# Exploring an antibody interface, swap by swap

The target is a DUF7668 domain-containing protein from the Microgenomates group: MDNQTFEQIKKATREVEIALVNGDYISVDSSARKSRLTGEEIKNAIDKYGGKLSLSPESTYNNIYTIEIENSNPKAWAVDLDLWTNGKLSDLTAQLTVVAEERGFIGLIDDIHVL

The starting antibody Fv, numbered sequentially along each chain: VH: QVQLVQSGAEVKKPGSSVKVSCKASGYTFSAFVLHWVRQAPGQGLEWIGYIYPGNGNAEYNQKFKDKATITADESTNTAYMELSSLRSEDTAVYYCARETLGLDYWGQGTLVTVSS VL: DIQMTQSPSTLSASVGDRVTITCSASSSVFFLHWYQQKPGKAPKLLIYTADSLQSGVPARFSGSGSGTEFTLTISSLQPDDFATYYCHQADSTPYTFGQGTKVEVK

Here is the predicted structure of the unmutated complex.
Amino acid sequence: MDNQTFEQIKKATREVEIALVNGDYISVDSSARKSRLTGEEIKNAIDKYGGKLSLSPESTYNNIYTIEIENSNPKAWAVDLDLWTNGKLSDLTAQLTVVAEERGFIGLIDDIHVL
Amino acid sequence: QVQLVQSGAEVKKPGSSVKVSCKASGYTFSAFVLHWVRQAPGQGLEWIGYIYPGNGNAEYNQKFKDKATITADESTNTAYMELSSLRSEDTAVYYCARETLGLDYWGQGTLVTVSS
Amino acid sequence: DIQMTQSPSTLSASVGDRVTITCSASSSVFFLHWYQQKPGKAPKLLIYTADSLQSGVPARFSGSGSGTEFTLTISSLQPDDFATYYCHQADSTPYTFGQGTKVEVK
């Protein structure tokens, strides 16, 4: 994966993290894009885990786990976003699909779970 | 609306200490790192460190680890930076700033002047 | 530590000019941000992540670049744009700023 692609994946992933930390579940609602989690399902998963989401420092993004999804059109990657709670890395993880769309990369939440 | 309001200017003698405050409003204080950045007169910006207010964990630029102590009080939504063993070289404007995508909101700055 | 070097240090320009400021990093940077600062004021975020315009910032400002080389462009300089500009990396601690570029009246 080239640096330009990885940069776009990080950008899309950070936008999702910020939305989640702000409680903006509407902007990350991906249900119109093939039955991914709704904003309500996302909110419920986070509330069930407990604690308050915190935004990770930008310096943590160099180690984001990504895998290209074979035969995807448009091109897409699976990304694990490890969420922070109460100012610490938690075991709560958002699994994303990042899609290379015409206007830019967009992150879609597939699942939120404890590792 | 996000706002960071800092304490007023300080004039200090060499060898003393100063504690600068930064009161946050308009966002969830515990959810975002808050940075301290300094600017000596006529000079550029220099990162001091940051704190997670929710747990008090701070990270420091090694240059300042023996100079600055960063703390936060969640009950008052206020971060603090204490500078110890002040010298004339510590004369600067000190800013607090919130990190999201970059440092998106800054306090107005606090001038600390160290002179005999 | 990632060193950030801006060029030029000072730039004389007139209203209406196209202004270009460059920022070089000693190693690859993704979280590259641009700030504007006027005398006696706090810095203001203009561009985040190399090329994304912060809300409320005029469209004449743009950013480009990746890896180690980045550019801030003001397409048609306005009187309000005479200021000092800083690039900033947040990829690794210590977070570092470029030394600044002062844009002043020609």
């Amino acid at each position: 994966m080239d640096n330009q692609t990885f940069e776009q994946i990080k950008k899309a992933t950070r936008e999702v993290e910020i939305a989640l930390v702000n409680g903006d579940y509407i902007s990350v609602d991906s249900s119109a894009r093939k039955s991914r989690l709704t904003g309500e399902e996302i909110k419920n998963a986070i509330d069930k885990y407990g604690g308050k989401l915190s935004l990770s420092p930008e310096s943590t993004y160099n180690n984001i786990y990504t895998i290209e999804i074979e035969n995807s059109n448009p091109k897409a990657w699976a990304v694990d976003l490890d969420l922070w709670t109460n100012g610490k890395l938690s075991d709560l993880t958002a699994q994303l699909t990042v899609v290379a769309e015409e206007r830019g990369f967009i992150g879609l939440i597939d699942d939120i779970h404890v590792l | 609306q996000v706002q960071l309001v800092q304490s007023g200017a300080e004039v200090k003698k060499p060898g003393s200490s100063v504690k600068v405050s930064c009161k946050a409003s308009g966002y969830t204080f515990s959810a975002f790192v808050l940075h301290w950045v300094r600017q000596a007169p006529g000079q550029g910006l220099e990162w001091i460190g940051y704190i997670y207010p929710g747990n008090g964990n701070a990270e420091y630029n090694q240059k300042f680890k023996d100079k600055a102590t960063i703390t936060a009080d969640e009950s008052t939504n206020t971060a603090y930076m204490e500078l110890s063993s002040l010298r004339s070289e510590d004369t600067a404007v000190y800013y607090c700033a919130r990190e999201t995508l970059g440092l998106d909101y800054w306090g107005q700055g606090t001038l600390v002047t160290v002179s005999s | 530590d990632i060193q950030m070097t801006q060029s030029p240090s000072t730039l004389s320009a007139s209203v209406g000019d196209r202004v270009t400021i460059t920022c070089s990093a000693s190693s690859s940077v993704f979280f590259l941000h641009w700030y504007q600062q006027k005398p006696g004021k706090a810095p203001k975020l203009l561009i985040y992540t190399a090329d994304s315009l912060q809300s409320g910032v005029p469209a004449r400002f743009s950013g480009s670049g990746s890896g180690t080389e980045f550019t801030l462009t003001i397409s048609s300089l306005q009187p309000d744009d005479f200021a000092t500009y800083y690039c900033h990396q947040a990829d690794s601690t210590p977070y570092t700023f470029g030394q600044g570029t002062k844009v002043e009246v020609k």

All structures and binding outcomes here are computed rather than measured.

## Mutant 1

Q: What is the binding outcome of E to D at heavy position 99?

A: Impaired binding is predicted. In CDR-H3, heavy E99 forms a salt bridge with target R14 and hydrogen-bonds to the backbone of target E58. Aspartate keeps the charge but may be too short to reach both, though the mutant cannot be placed reliably enough to check.

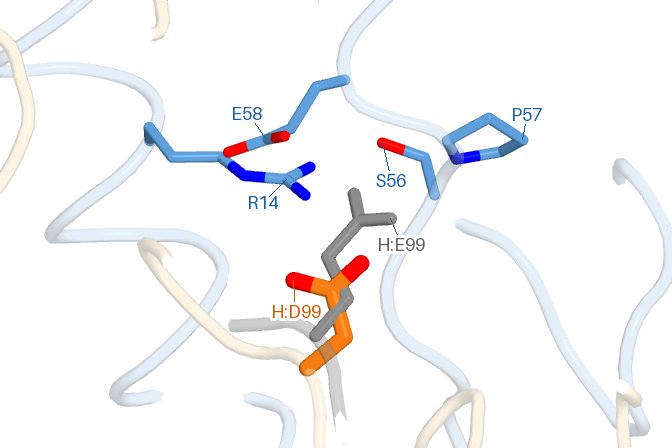
E to D at heavy position 99 (old side chain gray, new orange), with target R14, S56, P57 and E58 in blue. Dashes in these pictures mark polar contacts in a single prediction; the text follows the consensus of the predictions, so the two can differ.

## Mutant 2

Q: Would A to L at light position 90 improve, impair or maintain binding?

A: It likely impairs predicted binding. Light A90, in CDR-L3, rests against target E58 and shares a backbone hydrogen bond with target S59. The mutant's placement is uncertain, but leucine may crowd this close approach.

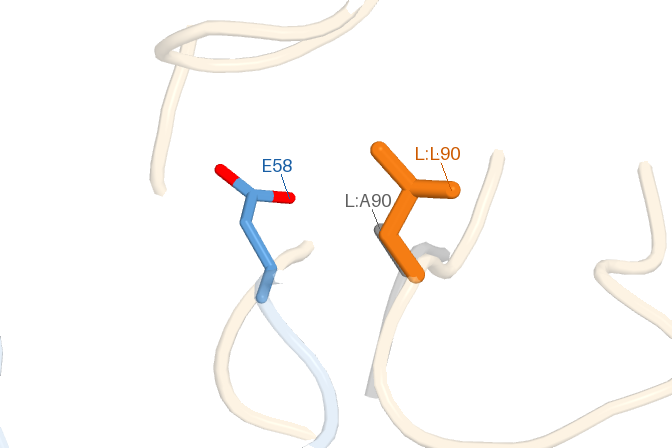
A to L at light position 90, beside target E58.

## Mutant 3

Q: Do A to Y at heavy position 31, N to T at heavy position 55 and F to Y at light position 31 improve or worsen binding?

A: They worsen it in the prediction. Originally, heavy A31 hydrogen-bonds to the target backbone at L55, heavy N55 does so at N86 and G87, and light F31 touches target E58 and Y61. No dependable complex emerges, and no single swap can be blamed.

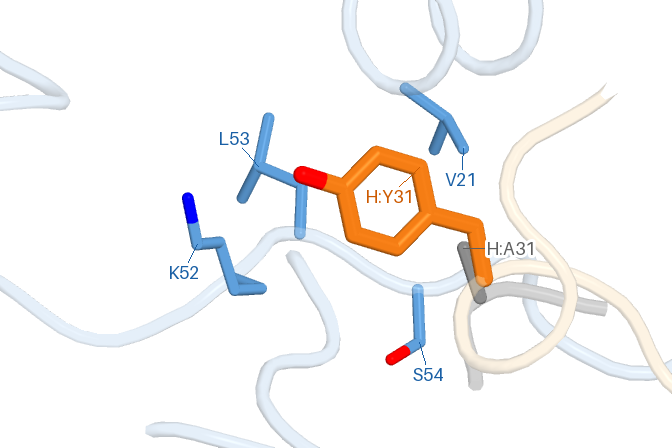
A to Y at heavy position 31, with target V21, K52, L53 and S54.

## Mutant 4

Q: How does binding fare with L to F at heavy position 101?

A: Greatly improved binding is predicted. This CDR-H3 leucine touches R14 and I18 on a target helix, and phenylalanine extends the contact to K11 and E15. Its broad ring probably covers more of the nonpolar portions of those side chains. Light F31 also gains contact with target R14. This replaces the start as the best design so far.

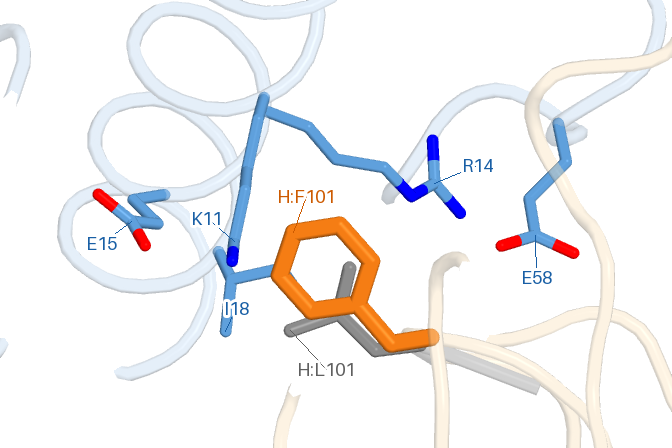
L to F at heavy position 101, with target K11, R14, E15, I18 and E58.

## Mutant 5

Q: Should G to H at heavy position 102 improve, impair or maintain binding?

A: It is expected to impair binding severely. Heavy G102 hydrogen-bonds to target E58 through its backbone. The mutant has no reliable placement, but this turn may need glycine's small size or flexibility.

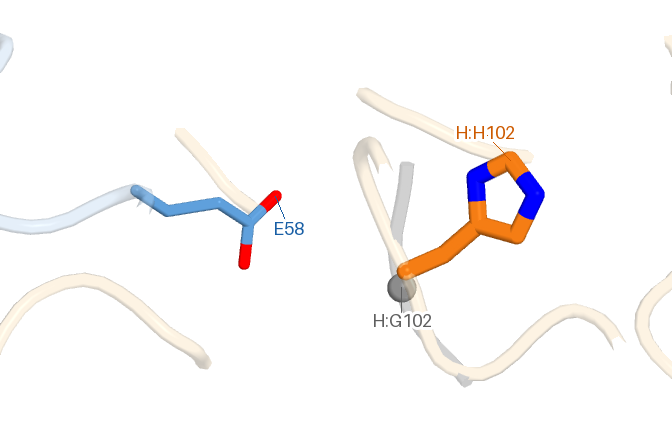
G to H at heavy position 102, beside target E58.

## Mutant 6

Q: Do N to S at heavy position 55, S to T at light position 28 and Y to L at light position 95 help or hurt?

A: They improve predicted binding. Heavy S55, in CDR-H2, still hydrogen-bonds to target N86 and G87, now meeting N86 backbone to backbone. Light position 28 loses a faint contact with target N3, light position 95 gives up its hydrogen bonds to target S59, and heavy T28 gains contact with target K52. These contacts do not clearly explain the gain. All three swaps carry forward.

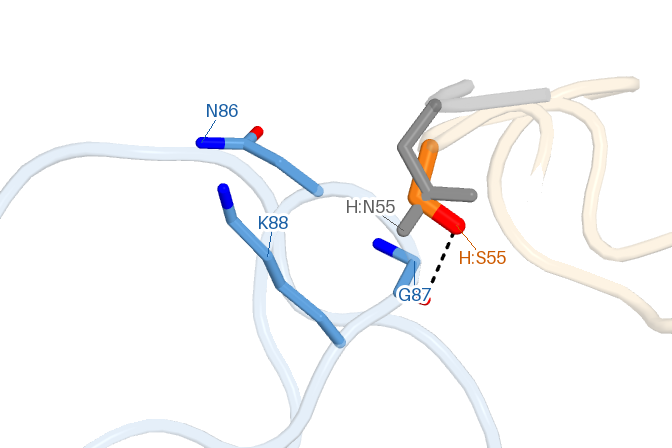
N to S at heavy position 55, with target N86, G87 and K88.

## Mutant 7

Q: What happens to binding with Y to L at heavy position 52?

A: Improved binding is predicted. In CDR-H2, leucine keeps the contacts with target P57, W84 and G87 but sheds those with S54 and L55, including a hydrogen bond. Heavy E99 now touches target P57 too. A smaller nonpolar side chain may fit this proline and tryptophan patch more comfortably. This becomes the best design so far.

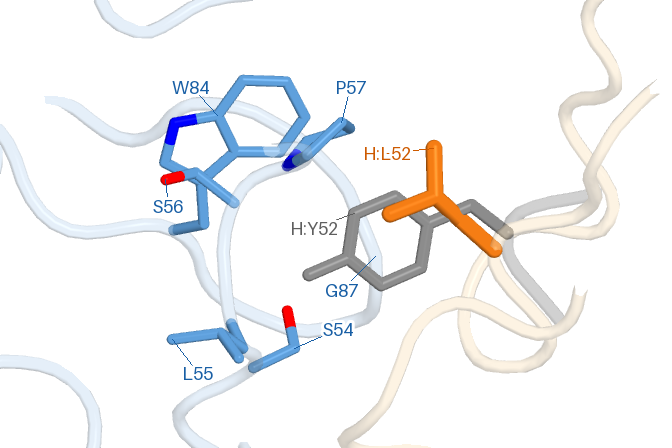
Y to L at heavy position 52, with target S54 through P57, W84 and G87.

## Mutant 8

Q: Would S to T at heavy position 30 improve, impair or maintain binding?

A: It likely maintains predicted binding. The CDR-H1 serine grazes target S54, and threonine only brushes S54 and K52, so its extra methyl seems to have little to do. Serine stays.

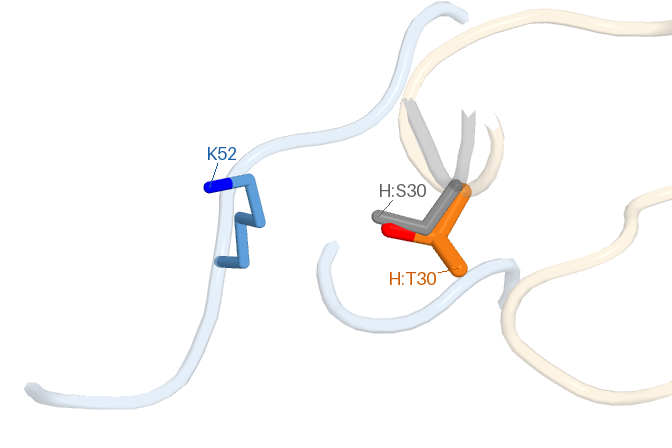
S to T at heavy position 30, near target K52.

## Mutant 9

Q: Does G to D at heavy position 54 improve or worsen binding?

A: Neither; the prediction looks neutral. Aspartate firms up a faint contact with target N86, but heavy S55 loses its backbone hydrogen bond to that residue. These changes, along with shifts in light-chain contacts, may cancel out. Glycine stays.

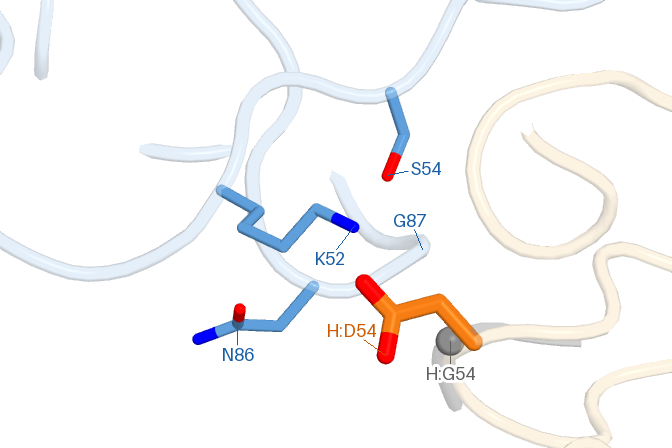
G to D at heavy position 54, with target K52, S54, N86 and G87.

## Mutant 10

Q: What is the binding outcome of T to A at heavy position 28?

A: Essentially unchanged binding is predicted. Heavy T28 now only skims target K52, so alanine's lack of a lasting contact probably costs little. The swap is not kept.

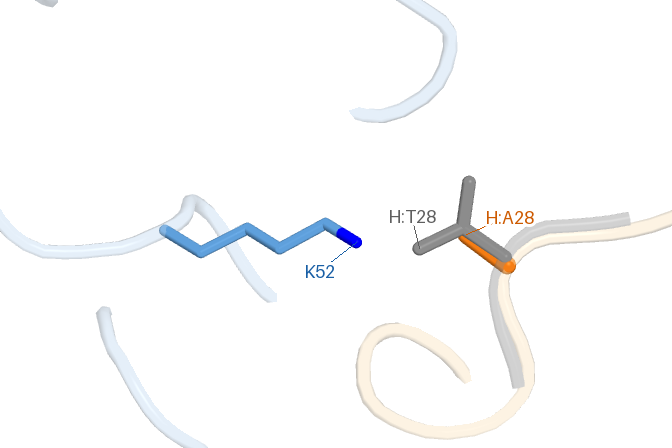
T to A at heavy position 28, near target K52.

## Mutant 11

Q: Would S to D at heavy position 55, F to N at heavy position 101 and Y to G at light position 48 improve, impair or maintain binding?

A: They are expected to impair it sharply. Small, polar heavy N101 loses nearly all the ring's contact with the target helix. Heavy D55 adds contact with target K88 but loses a hydrogen bond to G87, while light G48, in the framework, no longer grazes target K11. The missing ring is a plausible cause, though its effect is not isolated.

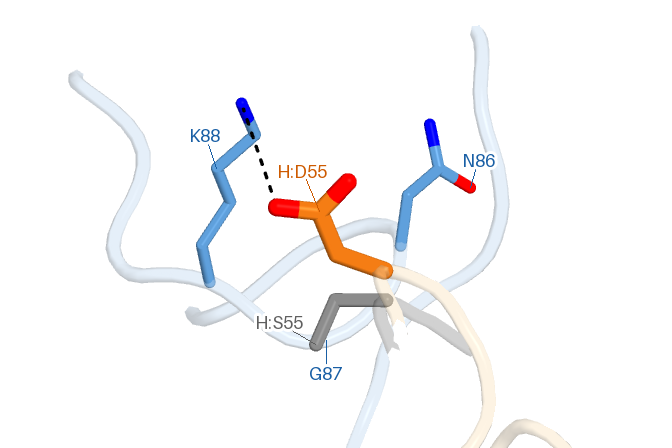
S to D at heavy position 55, with target N86, G87 and K88.

## Mutant 12

Q: Does G to K at heavy position 102 improve or worsen binding?

A: It greatly worsens predicted binding. Lysine could in principle pair with target E58, glycine's hydrogen-bond partner, yet no trustworthy complex emerges. Together with the histidine result, this suggests little room for a large side chain.

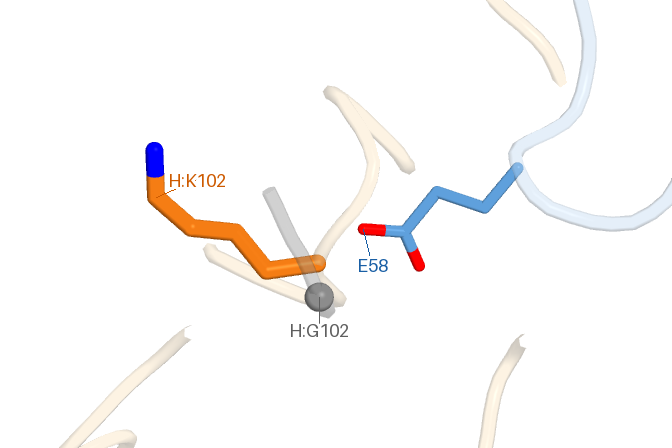
G to K at heavy position 102, overlaid on the earlier design's pose beside target E58.

## Mutant 13

Q: How does binding fare with G to D at heavy position 54, T to D at heavy position 100 and S to R at light position 52?

A: Strongly impaired binding is predicted. Heavy D100 loses threonine's backbone hydrogen bond to target R14 and its close contact with L55. Light R52 replaces a hydrogen bond to target K11 with a nearby like charge. Heavy D54 again touches target N86 and looks neutral alone, so suspicion falls on the other two.

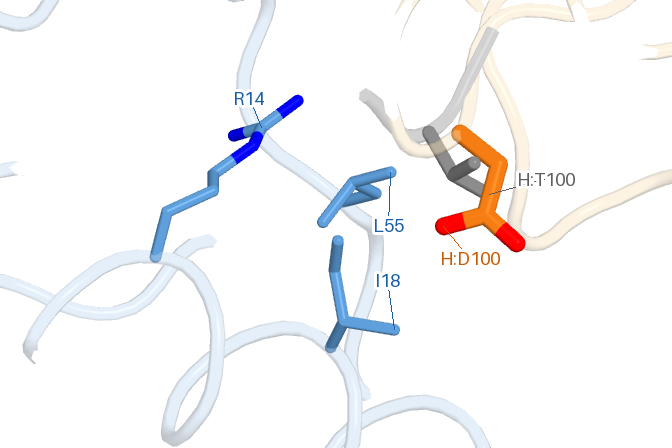
T to D at heavy position 100, with target R14, I18 and L55.

## Mutant 14

Q: Should F to S at heavy position 32 improve, impair or maintain binding?

A: It likely maintains predicted binding. The CDR-H1 ring lies against target V21 and L55, whereas serine makes no lasting contact. The contacts do not explain why this loss is tolerated. Phenylalanine stays.

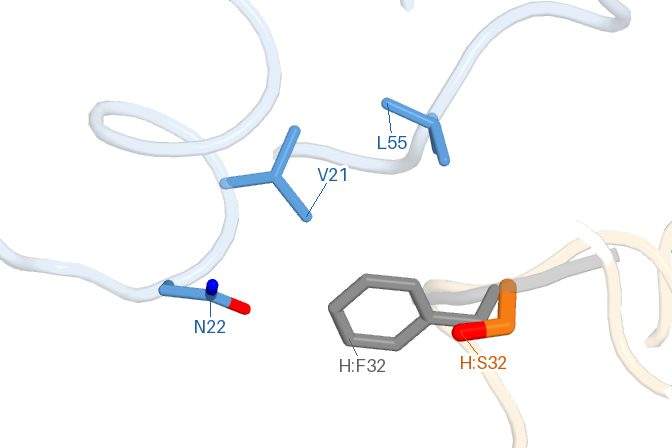
F to S at heavy position 32, with target V21, N22 and L55.

## Mutant 15

Q: In the heavy chain, do F to S at position 32, V to Y at position 33 and G to A at position 54 help or hurt?

A: They hurt predicted binding badly. Heavy S32 only grazes target L55, and heavy A54 meets target N86 as heavy S55 loses its hydrogen bond there. Heavy Y33 keeps valine's contact with target P57, but heavy L52 loses its own. Tyrosine may crowd the patch, though it is not tested alone.

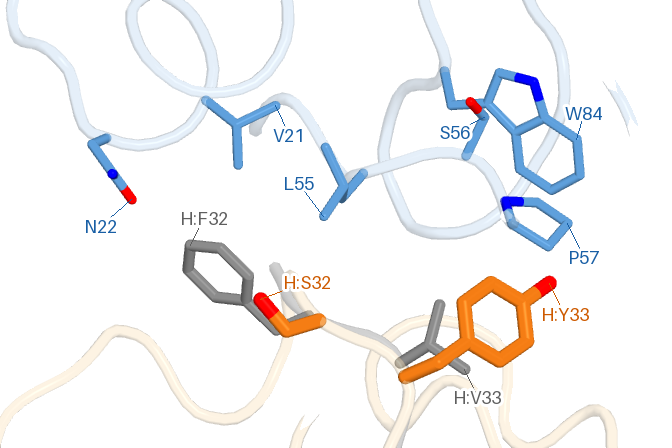
V to Y at heavy position 33 and F to S at heavy position 32, with target V21, L55, P57 and W84.

## Mutant 16

Q: What happens to binding with A to N at heavy position 31?

A: Little change is predicted. Contact shifts from target S54 to V21, while the backbone hydrogen bond with target L55 survives and may matter more. Alanine stays.

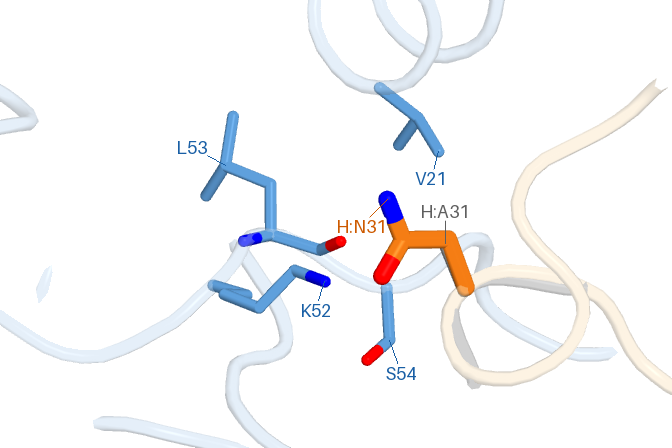
A to N at heavy position 31, with target V21, K52, L53 and S54.

## Mutant 17

Q: Would A to T at heavy position 31, T to N at light position 49 and D to Y at light position 91 improve, impair or maintain binding?

A: They likely maintain predicted binding. Heavy T31 also trades target S54 for V21 and keeps the backbone bond. Light N49 and Y91 firm up faint contacts with target K11 and N62, respectively. However, heavy F101 and light F30 lose contact with target K11, perhaps offsetting the gains. None is kept.

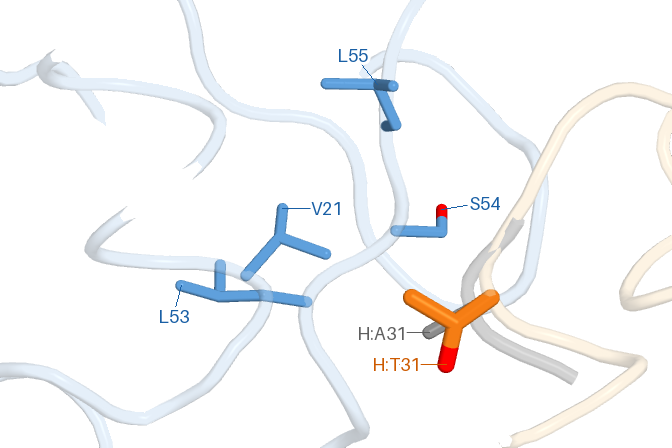
A to T at heavy position 31, with target V21, L53, S54 and L55.

## What this target wants from a binder

The best design overall is mutant 7, predicted to bind far better than the start: VH: QVQLVQSGAEVKKPGSSVKVSCKASGYTFSAFVLHWVRQAPGQGLEWIGYILPGSGNAEYNQKFKDKATITADESTNTAYMELSSLRSEDTAVYYCARETFGLDYWGQGTLVTVSS VL: DIQMTQSPSTLSASVGDRVTITCSASSTVFFLHWYQQKPGKAPKLLIYTADSLQSGVPARFSGSGSGTEFTLTISSLQPDDFATYYCHQADSTPLTFGQGTKVEVK

Its new residues are heavy L52, S55 and F101, and light T28 and L95.

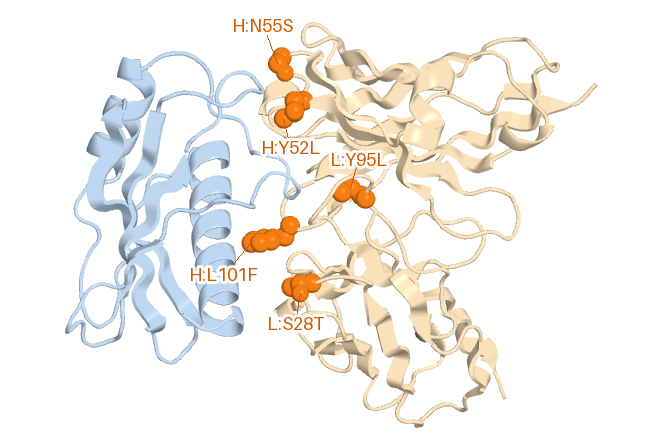
The final complex, with the target pale blue, the binder pale orange and side chains that differ from the start as orange spheres.

The predictions favor an aromatic ring at heavy position 101 against the target helix from K11 to I18, and compact, nonpolar leucine at heavy position 52 against target P57 and W84. Small, polar heavy S55 suits the target backbone at N86 and G87, though its individual benefit is unknown.

Around target R14 and E58, they favor keeping long, acidic heavy E99, tiny heavy G102 and small light A90. Near target K11, the favored design keeps acidic light D51 and polar light S52. Heavy positions 28, 30, 31, 32 and 54 each tolerate the single swap tried.

The predictions argue against shortening heavy E99 or adding bulk at heavy position 102 or light position 90. Less certainly, since these swaps come in groups, they disfavor tyrosine at heavy position 33, aspartate at heavy position 100, asparagine at heavy position 101 and a positive charge beside target K11.